The binder covers a patch of loops and short stretches of strand on a MATH domain-containing protein from the grass subfamily Panicoideae. This surface mixes hydrophobic side chains with charged ones, and it exposes backbone that can pair with a binder strand.

Target sequence: MPSVSAPTLLPFGRLAPGALSGSATRARQATGTHLHRIDGYSLVDGTVAAGTAIRSSRFHVGGHQWELLYYPNGVNHIHRGFVSVDLALAAGAGAGATASYRVSILDYAGNPVHSRIVGPLAFDRHGSRWNGVEELVATEELIKTAPFLIKDDRLNVRCDVAVLVMETKPRNRWFMQLDRAINGFR

Starting design, a 69-residue minibinder: MRFPAGPYAISVKRVPNYFEVDLYDASGKNIHQYAKQSLEEAMRLYERADPNASEEQKAEFRAHLESLQ

In silico complex, binder last:
């Protein structure tokens, strides 16, 4: 017959030293902010072809590298006459990431003016799905408000990213305290 | 199922948390795939692709979106 000794979980009798193991998994968000400055705004203020993108440098959030893409005249033909913005997963471990982001055009005092929140969505490295904002602001509206938003022919775009990260740790404080109670070790 | 949208066609399916919307050009090529997180965002996309859509066409597309939840 099997021993009637206590089980290895709560509520428990005494266990052999080291017979009990534990883990805890925590879901959290890794966050980051990227500022993308476009100098020479007047040269690209919606007169370029639809689908033309200005890419940011890569930035790291949540174990992944990202790029912000600014489309002065829409991501494609049906969105021409609008600024489009996309967040692209450029590199990282695994197949992809789950993330949310806020993209904003800033005025010259740094206040967000035209903002959109996107996600949570799945991102993959080859970006076959558009996770962007097709129509952040009409180009005519941006041109009209340029004296308020743009100084020295510079447009500022801000992206705030939150990436879902699953963290698993062996033995947390709760488990160690419980282990002491079960085994009489304090 | 593709819905005519002016010179384009649109198809949509529901995946967890969003509508996956495919845009096709006149040749039938899939030229863009969107993630739309609400019915109203998907409707706005349809109306952008076909600004002259009839109320009947819009209602048919909306009914389809509603059937997908």

All structures and binding effects here come from computation, and none has been measured at the bench.

The binder's fourth strand lies along the target, with Gln33 and Ala35 making backbone hydrogen bonds to target Trp130. Between them, binder Tyr34 reaches target Asn76 and His79. Salt bridges join binder Glu20, Lys36 and Arg48 to target Arg129, Glu134 and Glu135, respectively.

Each variant makes one or more swaps in the binder and is compared with the template, the best design so far. Residues numbered above 69 always belong to the target.

## Variant 1: p.Glu20Ala and p.Leu45Tyr

This pair is predicted to be very damaging. Ala20 cannot keep the salt bridge from Glu20 to target Arg129, and it only grazes Trp130. Tyr45 sits more fully against target Ile78 and His79 than leucine does, but binder Tyr18 loses Arg129 and Gln33 loses its backbone bond to Trp130. The added packing apparently cannot offset these losses, although neither swap is tested alone.

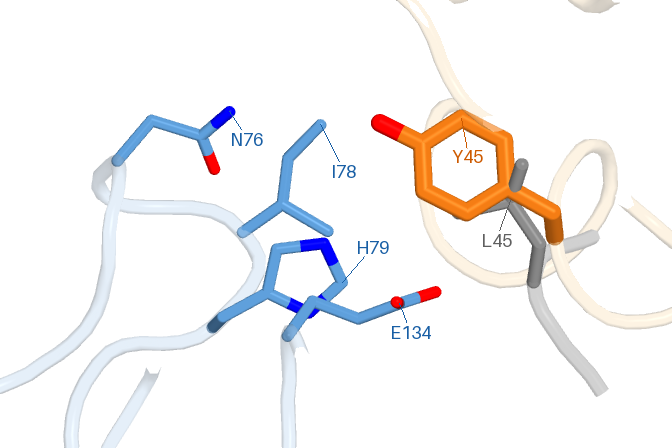
The p.Leu45Tyr swap, with the old side chain gray, the new one orange, and target Asn76, Ile78, His79 and Glu134 blue. The close-ups each come from a single predicted structure, whose polar contacts are dashed; the text goes by what most predictions agree on, which may be fewer bonds.

## Variant 2: p.Gln33Arg

The swap is predicted to be tolerated, with no clear change, so the template stays. Arg33 keeps the backbone bond to target Trp130, which needs no particular side chain. Its packing against target Arg129 and the backbone bond from binder Ala35 both disappear, at no evident cost.

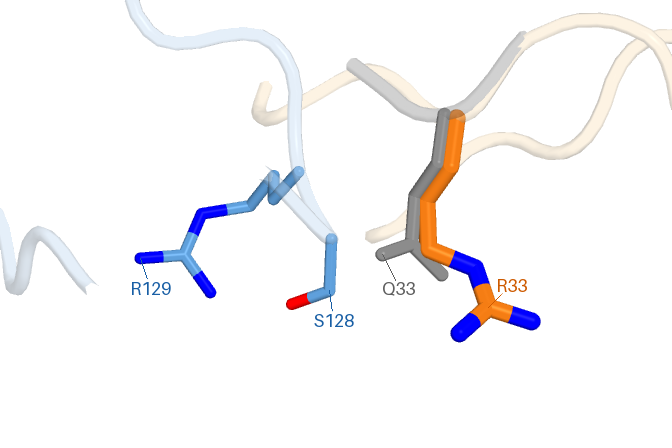
The p.Gln33Arg swap beside target Ser128 and Arg129.

## Variant 3: p.Asn30Gln

This swap is expected neither to help nor to hurt, and it is not kept. Position 30 lies in a binder loop, where neither amide makes lasting contact with the target. An extra methylene group there probably has little to act on.

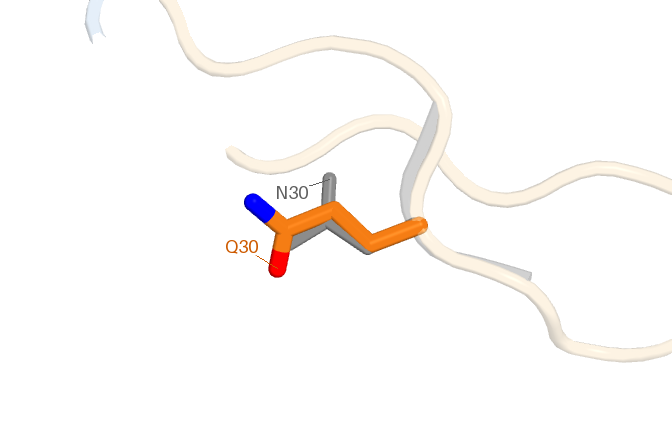
The p.Asn30Gln swap, with no target residue near enough to draw.

## Variant 4: p.Glu41Phe and p.Arg48Gly

Together these give a large predicted loss. In the template's helix, Glu41 has no stable target contact, while Arg48 lies against target Ile78 and Phe82 and pairs with Glu135. The variant cannot be placed reliably on the target. Glycine removes that whole side chain and may loosen the helix, but Phe41 could contribute too.

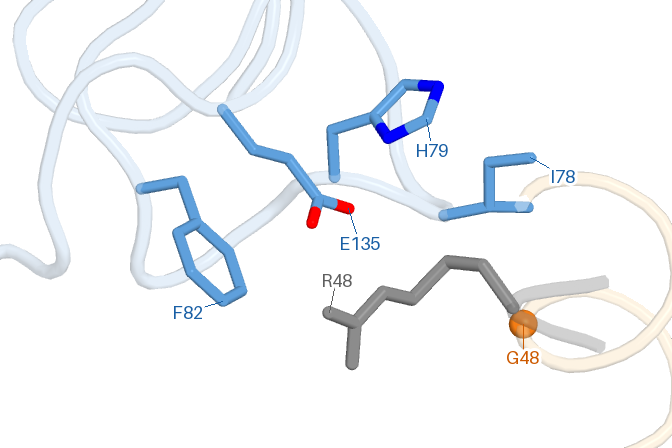
The p.Arg48Gly swap laid onto the earlier design's pose, with target Ile78, His79, Phe82 and Glu135.

## Variant 5: p.Tyr18Glu

By the model, this variant is far less likely to bind. Tyr18 reaches from a binder loop to rest against target Leu121 and Arg129, hydrogen bonding to the latter. Glu18 holds on to neither. An acid near an arginine looks attractive, yet the result suggests that the ring's reach and broad surface matter more.

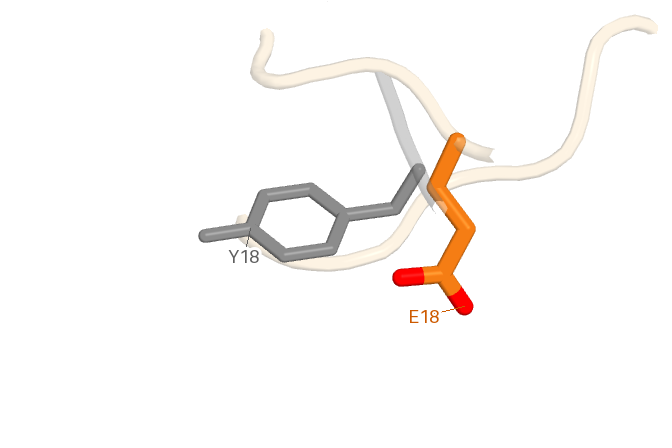
The p.Tyr18Glu swap, with the old binder laid onto the new pose and no target residue close enough to draw.

## Variant 6: p.Ile10Met

This swap is predicted to be advantageous, and the variant becomes the template. Neither residue at this second-strand position contacts the target steadily, but binder Leu23 and Ala49 now pack against target Ile78. The effect seems indirect: flexible, unbranched methionine may let the binder's sheet and helix settle differently.

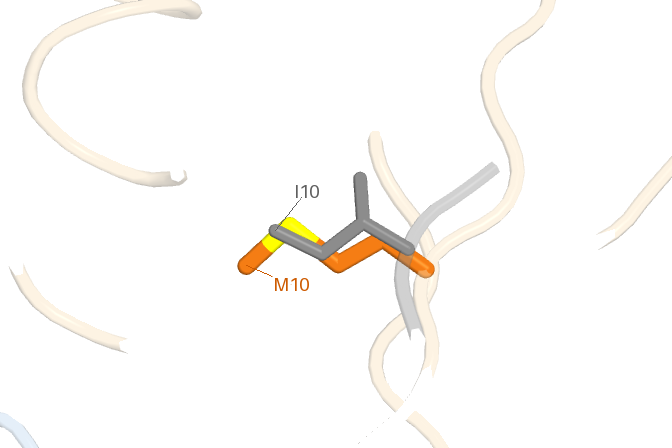
The p.Ile10Met swap, with no target residue within drawing range.

## Variant 7: p.Tyr18Lys and p.Arg48Glu

The double swap is far inferior by the score. Lys18 loses the tyrosine's contacts with target Leu121 and Arg129, and Glu48 gives up the salt bridge and merely brushes target Ile78. The binder's fourth strand loses contacts too. Each swap puts a like charge near a former partner, Arg129 or Glu135, so repulsion is plausible at either site.

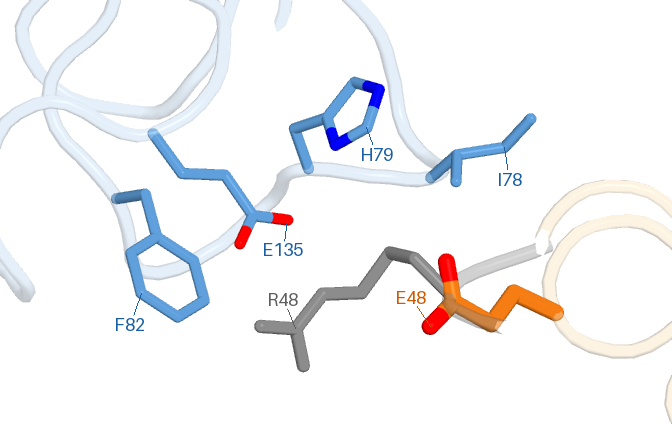
The p.Arg48Glu swap with target Ile78, His79, Phe82 and Glu135.

## Variant 8: p.Glu41Ile

This swap is expected to hurt. Helix position 41 has no persistent target contact before or after. Elsewhere, binder Tyr8 and His32 gain hydrogen bonds to target His77 and Glu134, respectively, while Tyr18 loses its hold on Leu121 and Arg129. That loss may explain the result, but the contacts do not show how the swap causes it.

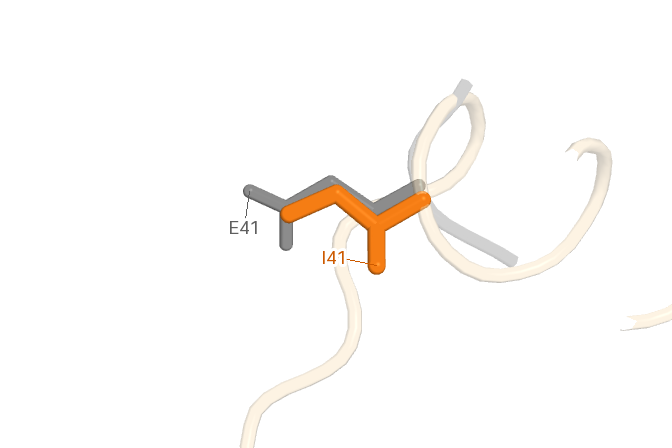
The p.Glu41Ile swap, with the old binder laid onto the new pose and no target residue near enough to show.

## Variant 9: p.Tyr34Phe

The outcome is a large predicted loss. Tyr34 hydrogen bonds to target Asn76 and His79 while packing against His79, Trp130 and Glu134. With phenylalanine, no dependable binding arrangement emerges. Since only the hydroxyl group is removed, its hydrogen bonds are probably central to seating the binder.

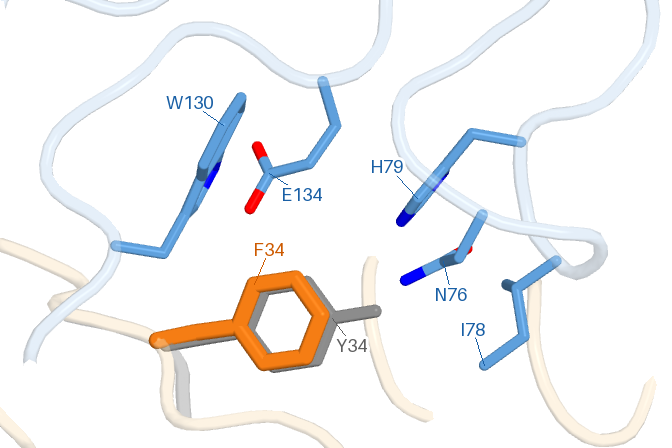
The p.Tyr34Phe swap among target Asn76, Ile78, His79, Trp130 and Glu134.

## Variant 10: p.Tyr34Leu

Leucine here is predicted to be severely damaging. The binder's placement is uncertain, so new contacts cannot be read. Leucine has neither a hydroxyl for target Asn76 and His79 nor a flat ring for Trp130, which suggests that hydrophobic bulk alone is insufficient.

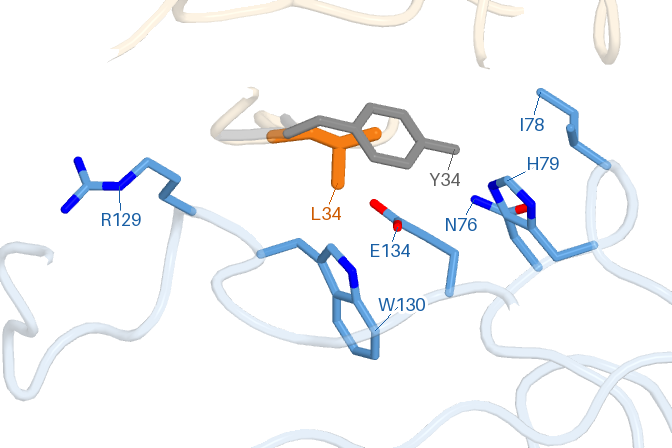
The p.Tyr34Leu swap laid onto the earlier design's pose, near target Asn76, His79, Trp130 and Glu134.

## Variant 11: p.Arg48Leu

This variant is less likely to bind, by the model. Leu48 only skims target Ile78, His79 and Glu135, losing arginine's salt bridge and its contact with Phe82. Binder Ala35 also comes away from target Leu121. Leucine suits a helix well, so the likelier shortcomings are its shorter reach and missing charge.

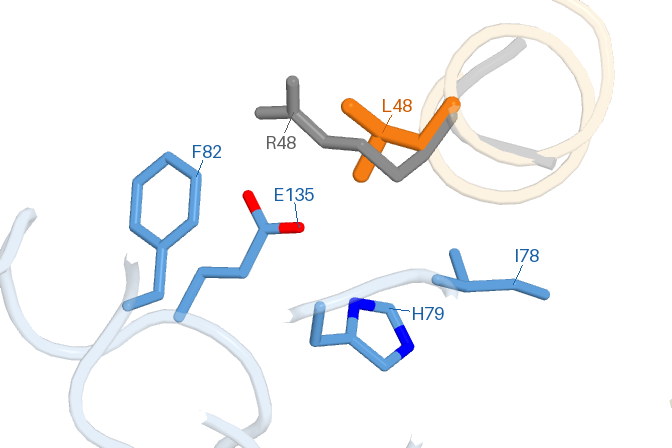
The p.Arg48Leu swap beside target Ile78, His79, Phe82 and Glu135.

## Variant 12: p.Val15Gly and p.Gln33Arg

The pair gives a predicted gain and joins Met10 in the template. Arg33, like the glutamine it replaces, lies against target Arg129 and bonds to the Trp130 backbone. Loop position 15 makes no steady target contact with either residue, but nearby binder Asn17 gains a hydrogen bond to the backbone of target Pro120.

Glycine may free the loop to make that bond. However, p.Val15Gly is never tested alone, and the neutral result for p.Gln33Arg comes from an earlier template, so the credit belongs to the pair.

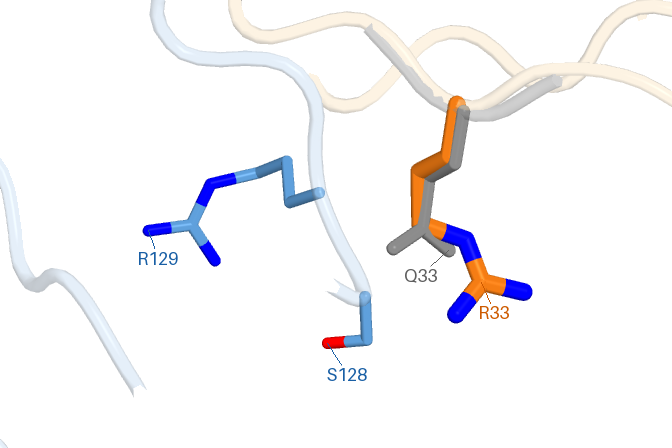
The p.Gln33Arg swap with target Ser128 and Arg129.

## Variant 13: p.Lys36Asn and p.Gln37Ile

These swaps are expected to hurt badly. In the template, Lys36 pairs with target Glu134, and Gln37 bonds to the Gly119 backbone while resting against Gly119 and Leu121. The variant has no trustworthy modelled position. Asparagine lacks the charge and isoleucine lacks the amide, so either change, or both, could be responsible.

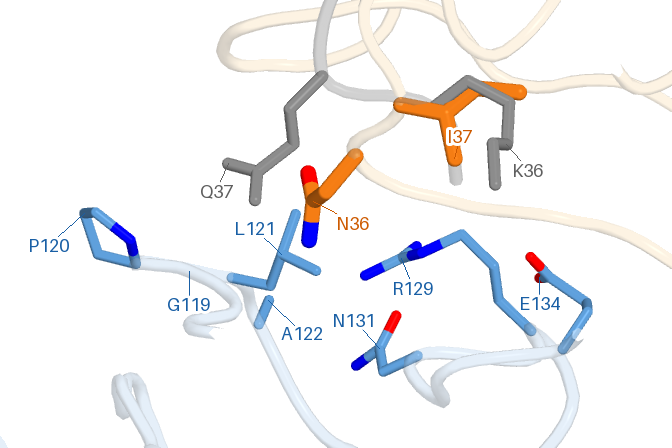
The p.Lys36Asn and p.Gln37Ile swaps laid onto the earlier design's pose, near target Gly119, Leu121 and Glu134.

## Variant 14: p.Tyr34Phe and p.Ala35Met

By the score, this combination is far inferior. Met35 preserves alanine's contacts with target Leu121, Arg129 and Trp130. Phe34 still lies against Trp130 and Glu134 but makes no hydrogen bonds to Asn76 or His79. Binder Tyr18 also loses Arg129, and His32 loses Val75. Given variant 9, the missing hydroxyl is a likely cause, while methionine's own effect remains unknown.

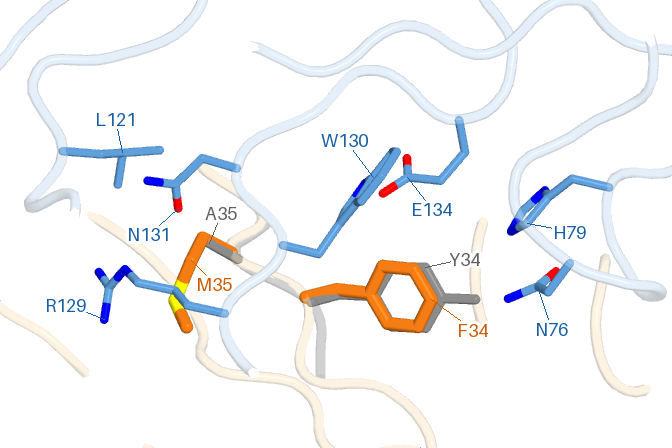
The p.Tyr34Phe and p.Ala35Met swaps with target Asn76, His79, Leu121, Arg129, Trp130 and Glu134.

## Variant 15: p.Leu45Asn and p.Arg48Asn

The two asparagines bring a heavy predicted loss. The template's Leu45 lightly touches target Ile78 and His79, while Arg48 meets Phe82 and pairs with Glu135. The new complex is too uncertain to interpret. Asparagine is short, neutral and a poor helix former, so both lost contacts and a weakened helix are plausible.

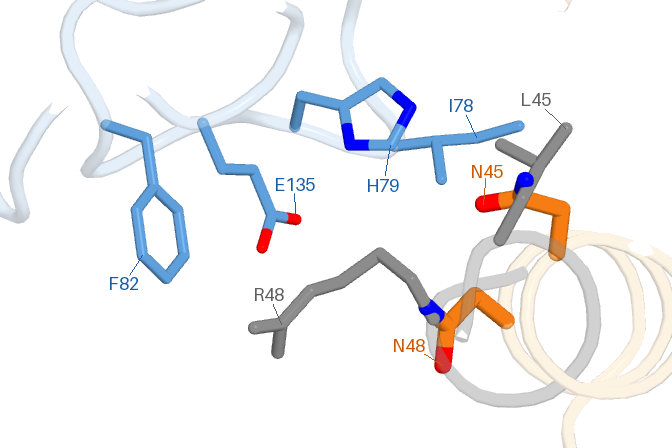
The p.Leu45Asn and p.Arg48Asn swaps near target Ile78, His79, Phe82 and Glu135.

## Variant 16: p.Tyr34Leu

On the current template, this swap is again predicted to be very damaging. No reliable placement is found once the tyrosine that bonds to target Asn76 and His79 is gone. The addition of Gly15 and Arg33 to the binder evidently does not compensate.

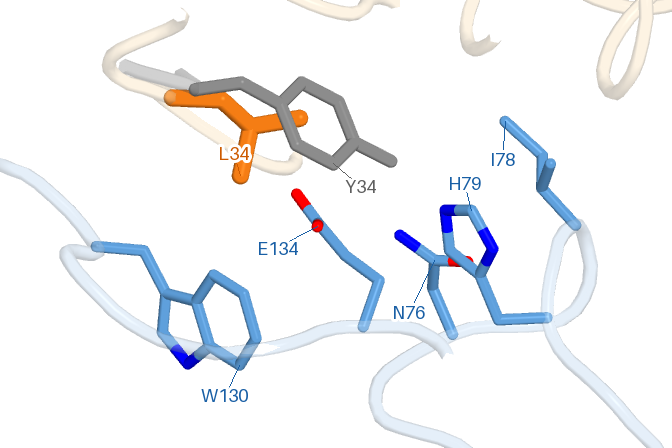
The p.Tyr34Leu swap among target Asn76, Ile78, His79, Trp130 and Glu134.

## Variant 17: p.Leu23Trp and p.Leu45Phe

With both swaps, the design is much less likely to bind, by the model. Trp23, on the third strand, packs more fully against target Ile78 than leucine does, while Phe45 just grazes His79. Binder Tyr8 shifts from Ile78 to His77, and Tyr18 and Glu20 gain contact with Trp130. However, the hydrogen bonds from Asn17 to target Pro120 and from Tyr18 to Arg129 vanish. The larger rings may push the interface out of alignment.

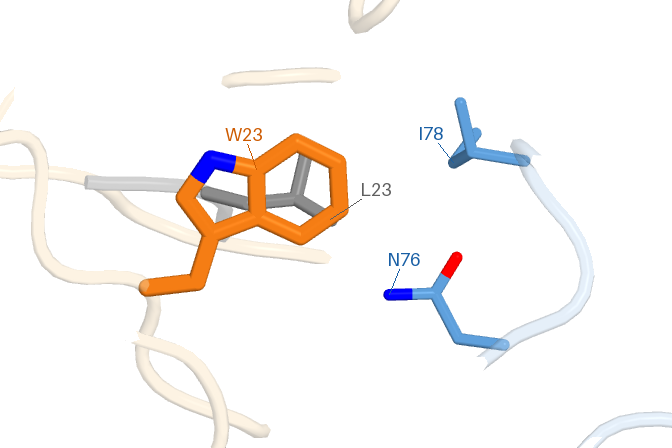
The p.Leu23Trp swap beside target Asn76 and Ile78.

## Variant 18: p.Tyr34Leu and p.Glu41Asp

This pair is expected to hurt greatly. The template's Glu41 has no lasting target contact, whereas Tyr34 engages target Asn76, His79, Trp130 and Glu134. The variant cannot be positioned with confidence. Leu34 alone has a similar effect on this template, so little can be learned about Asp41.

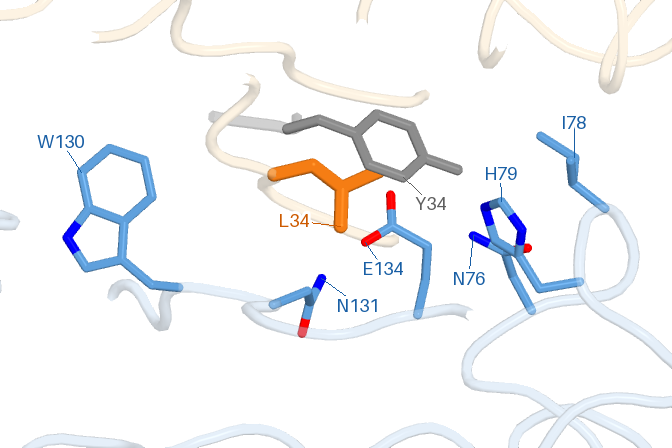
The p.Tyr34Leu swap with target Asn76, His79, Trp130, Asn131 and Glu134.

## What the target wants

The best design is variant 12, which carries p.Ile10Met, p.Val15Gly and p.Gln33Arg. It is far superior to the start by the score, and its interface is predicted with confidence.

Final sequence: MRFPAGPYAMSVKRGPNYFEVDLYDASGKNIHRYAKQSLEEAMRLYERADPNASEEQKAEFRAHLESLQ

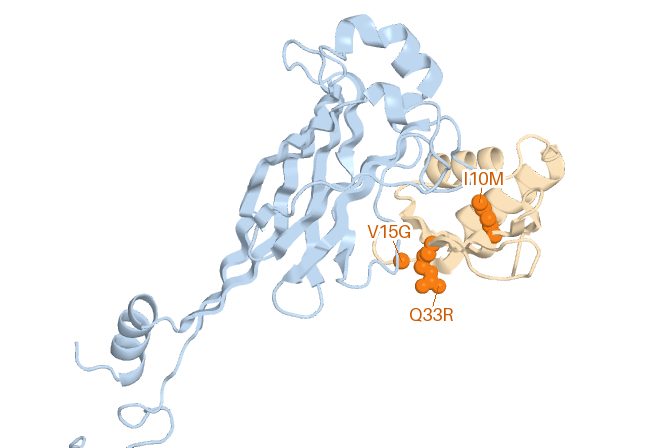
The whole final complex, with the target pale blue, the binder pale orange and the side chains that differ from the start as orange spheres.

The predictions favor a binder strand that pairs with the backbone of target Trp130 through positions 33 and 35, with glutamine or arginine acceptable at 33. Single swaps support three side chains most directly. Position 34 calls for tyrosine, whose hydroxyl can reach target Asn76 and His79. Position 18 favors tyrosine against Leu121 and Arg129, and position 48 favors a long, positive arginine beside Phe82 and Glu135.

Binder Glu20 and Lys36 supply complementary charges, and Gln37 offers an amide to the target backbone. They appear worth keeping, though the evidence comes only from paired swaps.

The predictions disfavor removing the hydroxyl at 34, placing a charge at 18, shortening 48, putting isoleucine at 41, or enlarging 23 and 45 together. They favor keeping the existing polar contacts while adjusting the binder around them, as with methionine at 10, and glycine at 15 alongside arginine at 33.